A helical minibinder on the surface of a restriction endonuclease

The surface covered in this study belongs to a restriction endonuclease from Pseudomonadota. It is made mostly of loops: one presents a proline and exposed backbone carbonyls, another sets three aspartates around a tryptophan, and a third runs from a phenylalanine into a glycine-rich stretch. The binder has 67 residues and three helices. All structures here are generated by a model, and the effects on binding are predictions drawn from those interfaces, with nothing measured.

Target sequence: MREVEAIKTVHNGISFRSRTEARWAVFFDTLGLSFEYEKTHFDLPDSQRYLPDFFLPELNAWFEVKAENDAIVTEEAYKARLLAASKPGIRVWLAIGPPRAEIPNILTLDDWDVETPIEEILATSENRYRFLEDRRDKLVFWLQADSVTGGFRHSFMAGGPGTNTDHDRLPLLHGSVAIAYEKAMVQKW

Starting binder sequence: VSERFIERVEDGLDLAIEIYDRYIEDGDDGDDDEELKELMEDILKAYKDGDWRKAMRLLKYFIWRFA

A model of the two together, with the target as the first chain:
Amino acid sequence: MREVEAIKTVHNGISFRSRTEARWAVFFDTLGLSFEYEKTHFDLPDSQRYLPDFFLPELNAWFEVKAENDAIVTEEAYKARLLAASKPGIRVWLAIGPPRAEIPNILTLDDWDVETPIEEILATSENRYRFLEDRRDKLVFWLQADSVTGGFRHSFMAGGPGTNTDHDRLPLLHGSVAIAYEKAMVQKW
Amino acid sequence: VSERFIERVEDGLDLAIEIYDRYIEDGDDGDDDEELKELMEDILKAYKDGDWRKAMRLLKYFIWRFA
Repeated sequence: MREVEAIKTVHNGISFRSRTEARWAVFFDTLGLSFEYEKTHFDLPDSQRYLPDFFLPELNAWFEVKAENDAIVTEEAYKARLLAASKPGIRVWLAIGPPRAEIPNILTLDDWDVETPIEEILATSENRYRFLEDRRDKLVFWLQADSVTGGFRHSFMAGGPGTNTDHDRLPLLHGSVAIAYEKAMVQKW
Repeated sequence: VSERFIERVEDGLDLAIEIYDRYIEDGDDGDDDEELKELMEDILKAYKDGDWRKAMRLLKYFIWRFA
């Protein structure tokens, strides 16, 4: 058995466990979102413990980052869903892979029944989001499902002060969000 | 969708209604009042339609935003 050496990926003085996690940190920093990296352990039912990768305080959301098609996703996603079920206001999202502007790769985990098999969640294409920016209300960071129909783009409201997005919002991949995706994608280590 | 998950939605809705009532009772106005009312309408519609996932998503945002 060969151990894979940890690839030190340092960004702003934080040592991340993977380059994928570090790219998300570059994304958040460029966008101006605060984050905490591996700061909080949770005690879950049945003596389980869970350490989320990130917490995003402005969005009040726990943010997991995992490699694509990783079997480990199943166990951590289950723990994340247990966390979300423990209190009404806890939000938990899963990013599969690095920040990608053209390919929505963020899933919500907190709005699924814990009994739903993770394979169904992973296979549900309309549960794939990306960050977008709404020009009408400042500092709105929208998760947008991959499925979009005309002028009825349904944004999952990740945060922000504005009115309901289902009625009159046009969140777009532009401005600060576009810059953040670009910088995170091109970052070298 | 399990009965347990629907109960979670209903518990969240009960909390959201309490938040809504306190917010309206405290006499606010402006854009936040309009957002709160529109969001509650969307939550209730999702619940009525049996769209439990959408109801849960909206409830989690409502509770964070207005609690």

The binder's amino end and first helix lie against target residues A85, P88 and D111 to D113. Its third helix stretches from the target's D111 past P88 to L59 and the loop around G160, while its second helix reaches T163 and H167. Every substitution below is in the binder, and each trial is compared with the best design so far, initially the starting sequence.

Trial 1 combines F5N and E38L, and the variant ranks far worse. In the first helix, F5 rests against the target's D111, W112 and D113, whereas E38 in the second only grazes T163 and H167. The variant cannot be placed reliably, so its new contacts are unknown. Trading a broad aromatic ring for a small amide is the likelier cause, though the pairing leaves that unproven.

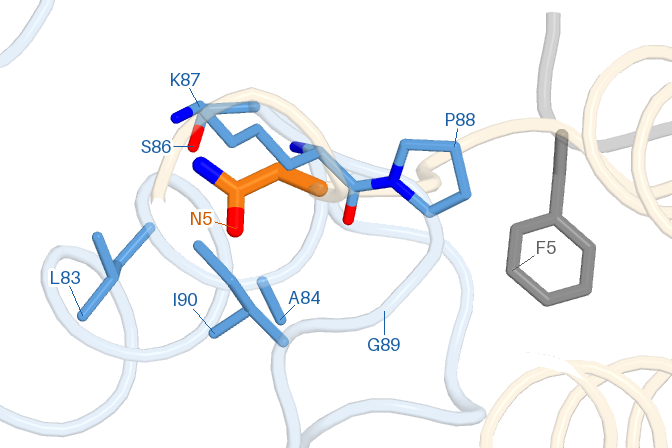
F5N laid onto the earlier pose with target residues including A84, K87 and P88, showing the old side chain in gray, the new in orange and the target's residues in blue. Only one of the repeated predictions is pictured each time, with dashes for its possible hydrogen bonds; the text counts only contacts that most of the models share.

Trial 2, K60T, gives a far poorer predicted binder. From the third helix, K60 hydrogen-bonds to the backbone of the target's A84, P88 and I90 and lies along I90, R91 and D110. With threonine, no dependable pose emerges. A short, branched side chain presumably cannot reach carbonyls that lysine meets with the amino group at its tip.

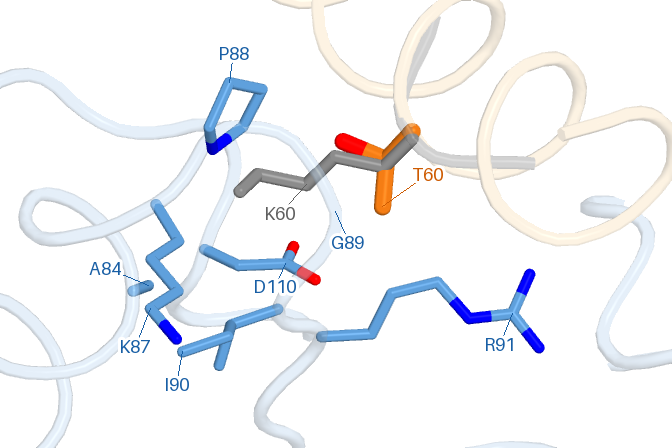
K60T laid onto the earlier pose, with target residues A84, P88, I90, R91 and D110.

With L15R and W64L in trial 3, the design ranks far worse. L15 in the first helix covers the target's P88, and arginine makes no lasting contact in its place. W64 in the third lies against the target's L59 and N60, which the smaller leucine only brushes. The binder's K60 also loses its packing against I90 and R91, and its I63 leaves P88. Both substitutions give up nonpolar contact, and either could be responsible.

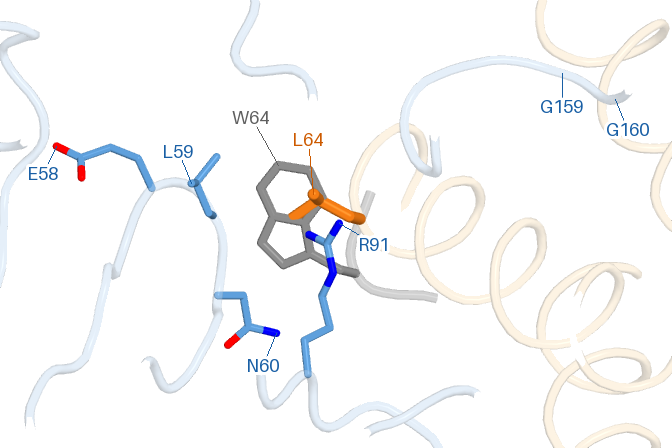
W64L with target residues E58, L59, N60 and R91.

Trial 4 pairs S2P with R65H and yields a far poorer predicted binder. Near the amino end, S2 hydrogen-bonds to the target's D113 through both side chain and backbone, while R65 in the third helix has no stable partner on the target. The variant's placement is uncertain. Proline has neither a hydroxyl nor a backbone NH to offer an aspartate, which suggests a cause without excluding R65H.

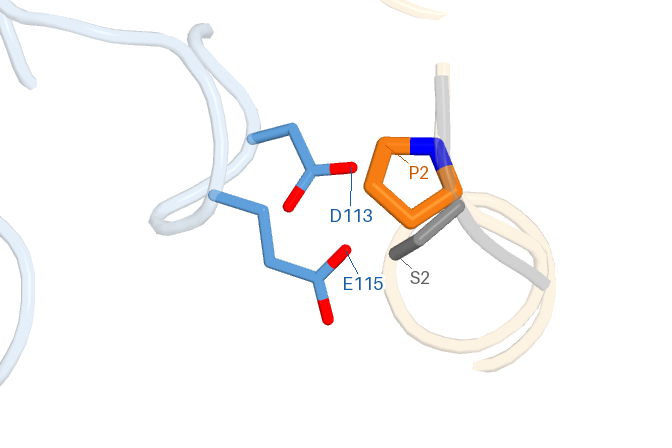
S2P laid onto the earlier pose, with target residues D113 and E115.

R53N and K60S, made together in trial 5, rank far worse. R53 in the third helix forms a salt bridge with the target's D111, lies against W112 and hydrogen-bonds to N127. The substitutions replace both it and the carbonyl-binding K60 with short, neutral residues, and no reliable pose remains. Lost reach and lost charge could matter at either position.

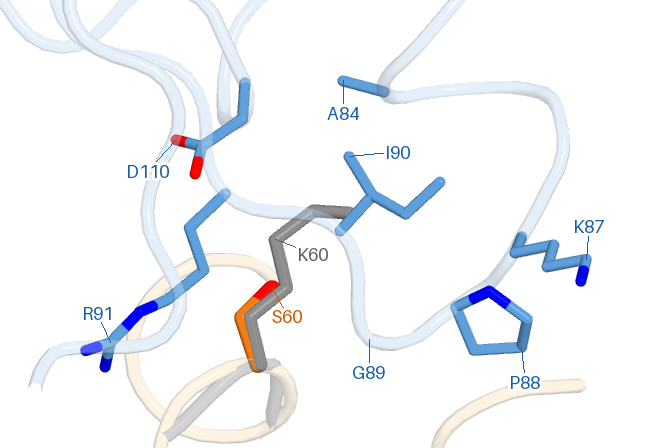
K60S laid onto the earlier pose, with target residues A84, P88, I90, R91 and D110.

In trial 6, R8Q alone makes a far poorer predicted binder. R8 extends from the first helix onto the target's A85, and the glutamine variant has no well-defined placement. That modest contact hardly explains so large a drop. Arginine's positive charge may also count beside the target's acidic loop.

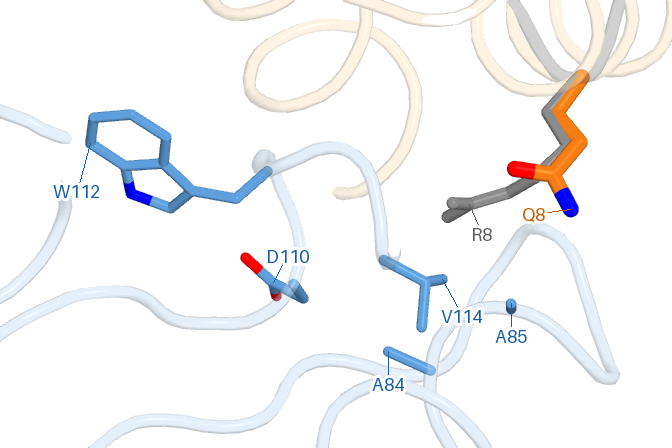
R8Q laid onto the earlier pose, with target residues A84, A85, D110 and W112.

Trial 7 tests R53M, which ranks far worse. Methionine keeps much of arginine's length but can form neither the salt bridge with the target's D111 nor an equivalent hydrogen bond to N127, and the pose again becomes uncertain. Length alone appears insufficient here. None of the substitutions up to this point is retained.

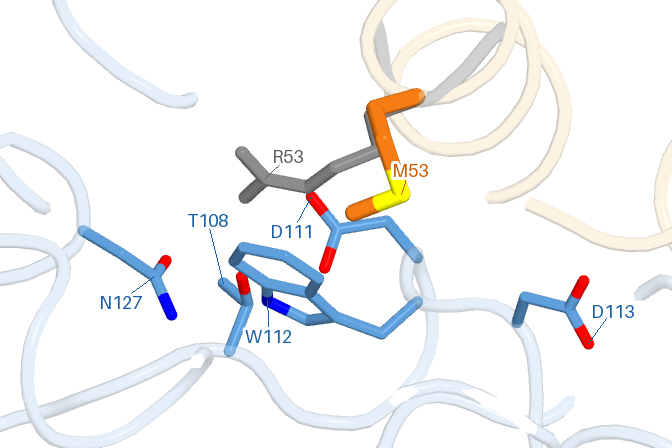
R53M laid onto the earlier pose, with target residues D111, W112 and N127.

Trial 8 introduces A67Q, and the result is a better predicted binder. Neither alanine nor glutamine at the binder's carboxyl end stays in touch with the target, so the contacts do not explain the gain. A67Q is carried forward in the best design so far.

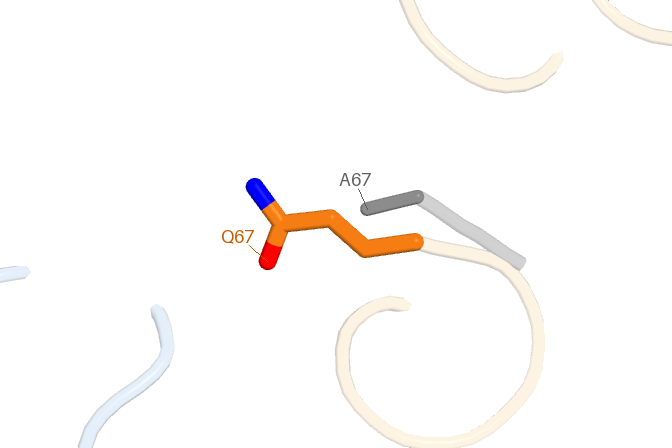
A67Q, with no target residue close enough to be drawn.

Trial 9 adds D11E and L58N, and the design ranks better. D11 in the first helix only skims the target's P88, and glutamate makes no regular contact. In the third helix, L58 has no lasting contact, but N58 settles against the target's F156. Elsewhere, the binder's E35 loses contact with T163. An amide lying against an aromatic ring is a plausible benefit, although neither substitution is tested alone. Both join A67Q in the best design so far.

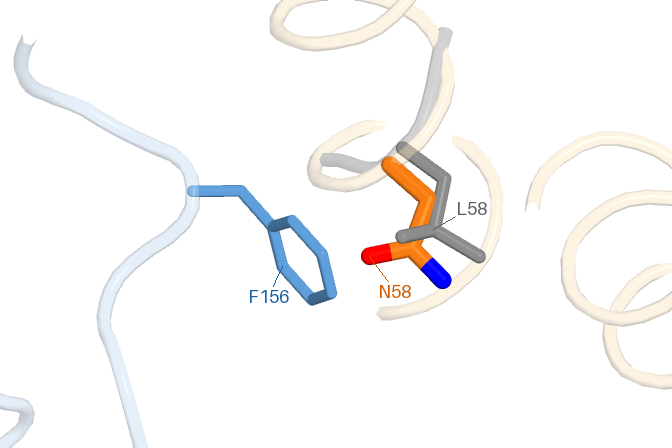
L58N with target residue F156.

M56I, in trial 10, produces a far poorer predicted binder. Both side chains pack from the third helix against the target's D111, but the helix's other contacts change. The binder's K60 gains hydrogen bonds to the backbone of A84 and K87, while its I63 leaves G89 and its W64 loses both its packing on R91 and its hydrogen bond to the E58 backbone. Isoleucine, branched close to the backbone, may seat the helix less well than flexible methionine does.

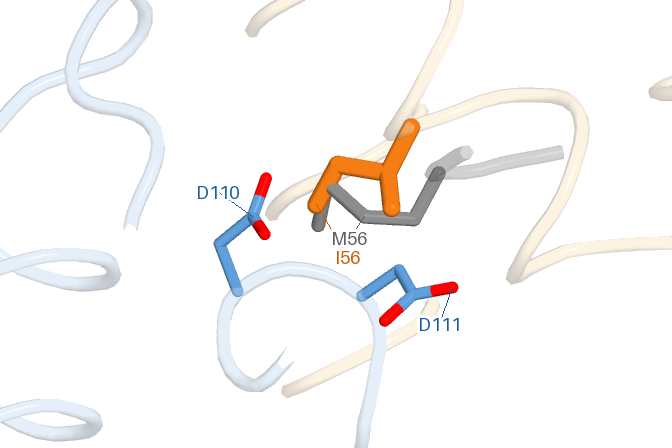
M56I with target residues D110 and D111.

In trial 11, F5Y with R8Q ranks worse. Tyrosine preserves the packing against the target's D111, W112 and D113 and adds a hydrogen bond to the D111 backbone. Glutamine still touches A85 but lacks the hydrogen bond that R8 now makes to the target's D110 backbone. The binder's K60 gains a bond to A84. Given trial 6, R8Q is the likelier liability, and the effect of tyrosine itself remains unknown.

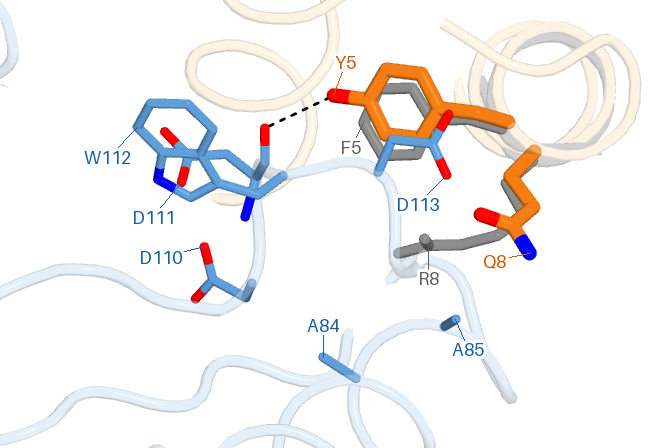
F5Y and R8Q with target residues A85, D110, D111, W112 and D113.

Trial 12 makes E34K in the second helix, giving a poorer predicted binder. Neither residue has a persistent target contact. Elsewhere, the binder's R8 loses its bond to the D110 backbone and its K60 gains one to A84. The charge reversal may act indirectly, but the contacts do not show how.

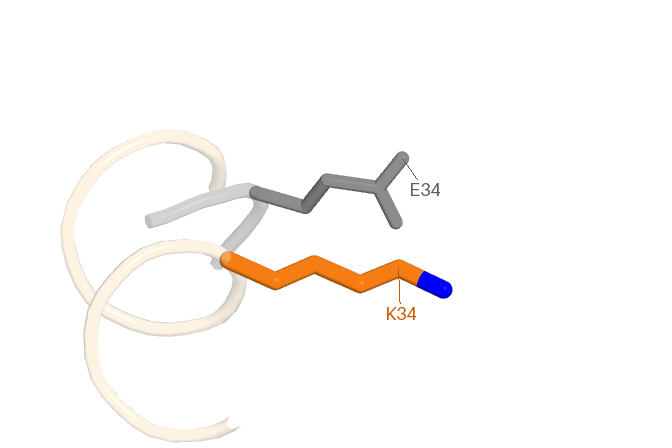
E34K, with no target residue close enough to be drawn.

With E25K in trial 13, the design ranks far worse. This first-helix position also stays clear of the target with either side chain. Even so, the binder's R8 and W64 lose their bonds to the backbone of D110 and E58, and its I63 comes off P88. New hydrogen bonds from K60 to the target's A84 and from Q67 to its N60 evidently do not compensate. The glutamate may help maintain the binder's own shape or charge balance.

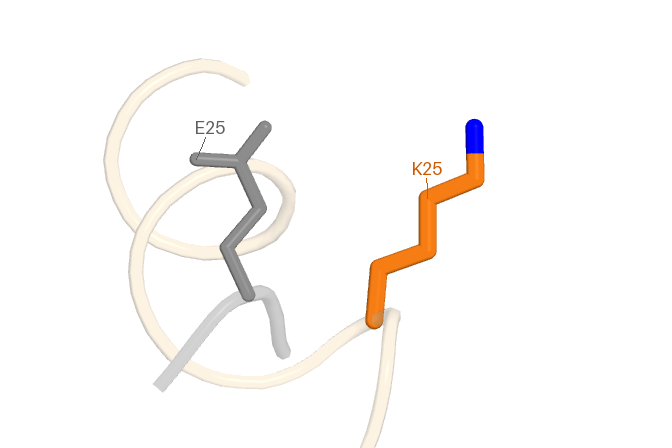
E25K with the old binder laid onto the new pose and no target residue close enough to be drawn.

Trial 14 joins M56I to Y61F and gives a far poorer predicted binder. Y61 in the third helix lies against the target's F156 and hydrogen-bonds to the G160 backbone. Phenylalanine, lacking the hydroxyl, holds neither contact. I56 still meets D111, and the binder's K60 again gains a bond to A84. Since M56I alone ranks far worse, the cost of Y61F cannot be separated out.

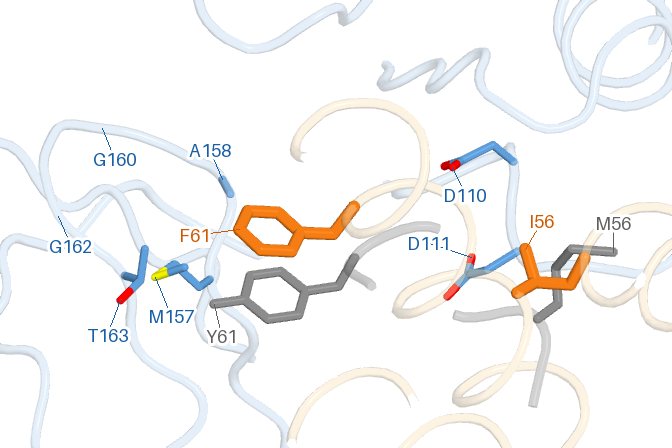
Y61F and M56I with target residues including D110, D111, M157 and G160.

E25K and Y61F together, in trial 15, rank far worse. K25 remains away from the target, the pose shifts, and F61 lies against the target's H154 instead of F156 and G160. The binder's S2, R8 and W64 find new contacts with E115, W112 and R91, but its R53 loses packing on D111 and its K60 loses both the bond to P88 and packing on I90. The tyrosine hydroxyl may help fix the pose, though E25K is damaging enough alone to leave this open.

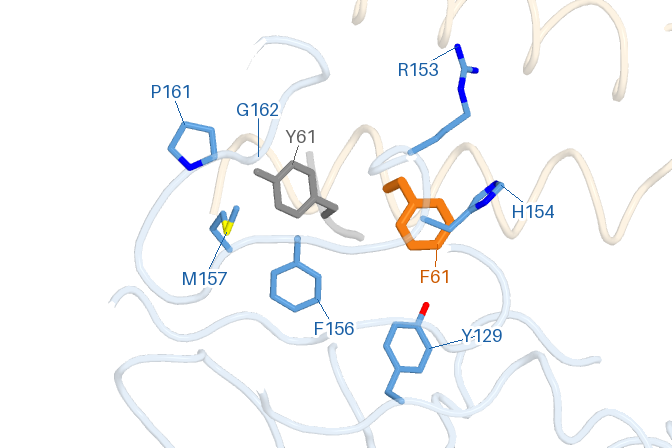
Y61F with target residues including H154, F156, M157 and P161.

Trial 16 makes K60M, and the variant is a far poorer predicted binder. Methionine approaches lysine's length but cannot donate hydrogen bonds to the backbone of the target's P88 and I90, and no trustworthy pose is found. Together with the threonine and serine variants, this suggests that the position needs a charged hydrogen-bond donor on a long chain.

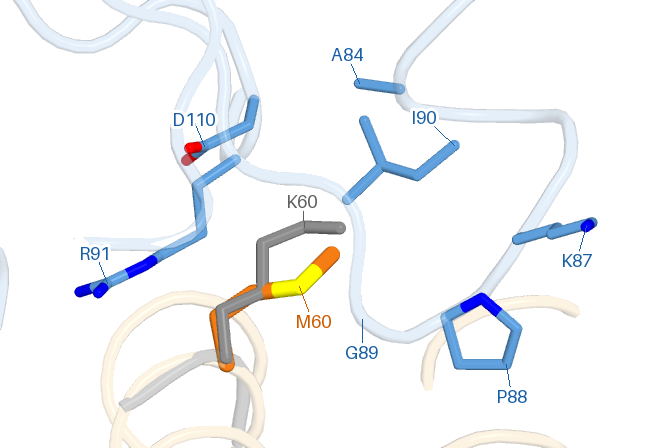
K60M laid onto the earlier pose, with target residues P88, I90, R91 and D110.

The best design overall carries D11E, L58N and A67Q. It ranks far better than the starting design, and its interface is predicted with confidence.

Final binder sequence: VSERFIERVEEGLDLAIEIYDRYIEDGDDGDDDEELKELMEDILKAYKDGDWRKAMRNLKYFIWRFQ

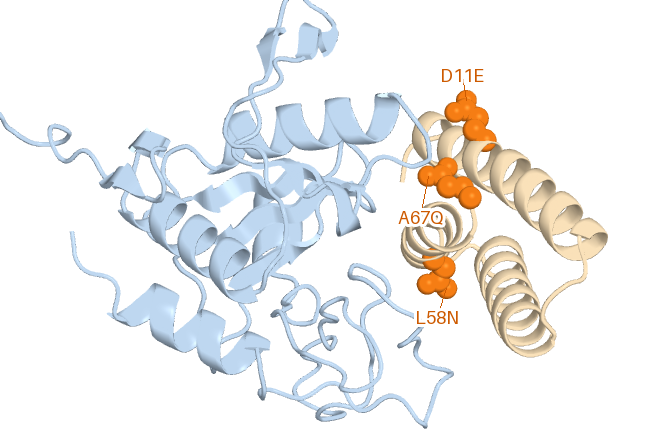
The whole final complex, with the target in pale blue, the binder in pale orange and the side chains that differ from the start as orange spheres.

Against this target, the predictions favor long, positively charged side chains at three binder positions: K60 for the backbone carbonyls of the target's P88 and I90, R53 for a salt bridge with D111, and R8 for A85 and the D110 backbone. They also favor unbranched M56 against the target's D111. The binder's R57 supplies another salt bridge to D111, though it is never varied.

Support for the remaining contacts is less direct, coming from paired substitutions or the model alone. It points to a hydrogen-bond donor at binder position 2 for the target's D113, an aromatic ring at 5 against W112, and nonpolar residues at 15 and 63 over P88. It also points to asparagine at 58 against F156, tyrosine at 61 for F156 and the G160 backbone, and tryptophan at 64 against L59 and R91. The binder's E11 and Q67 belong to the favored design without any lasting target contact.

The predictions disfavor neutralizing the binder's R8, R53 or K60, placing isoleucine at 56, and turning E25 or E34 into lysine, even though those two lie outside the interface. An added hydrogen bond is no assurance of better predicted binding, since several variants gain one and still rank worse.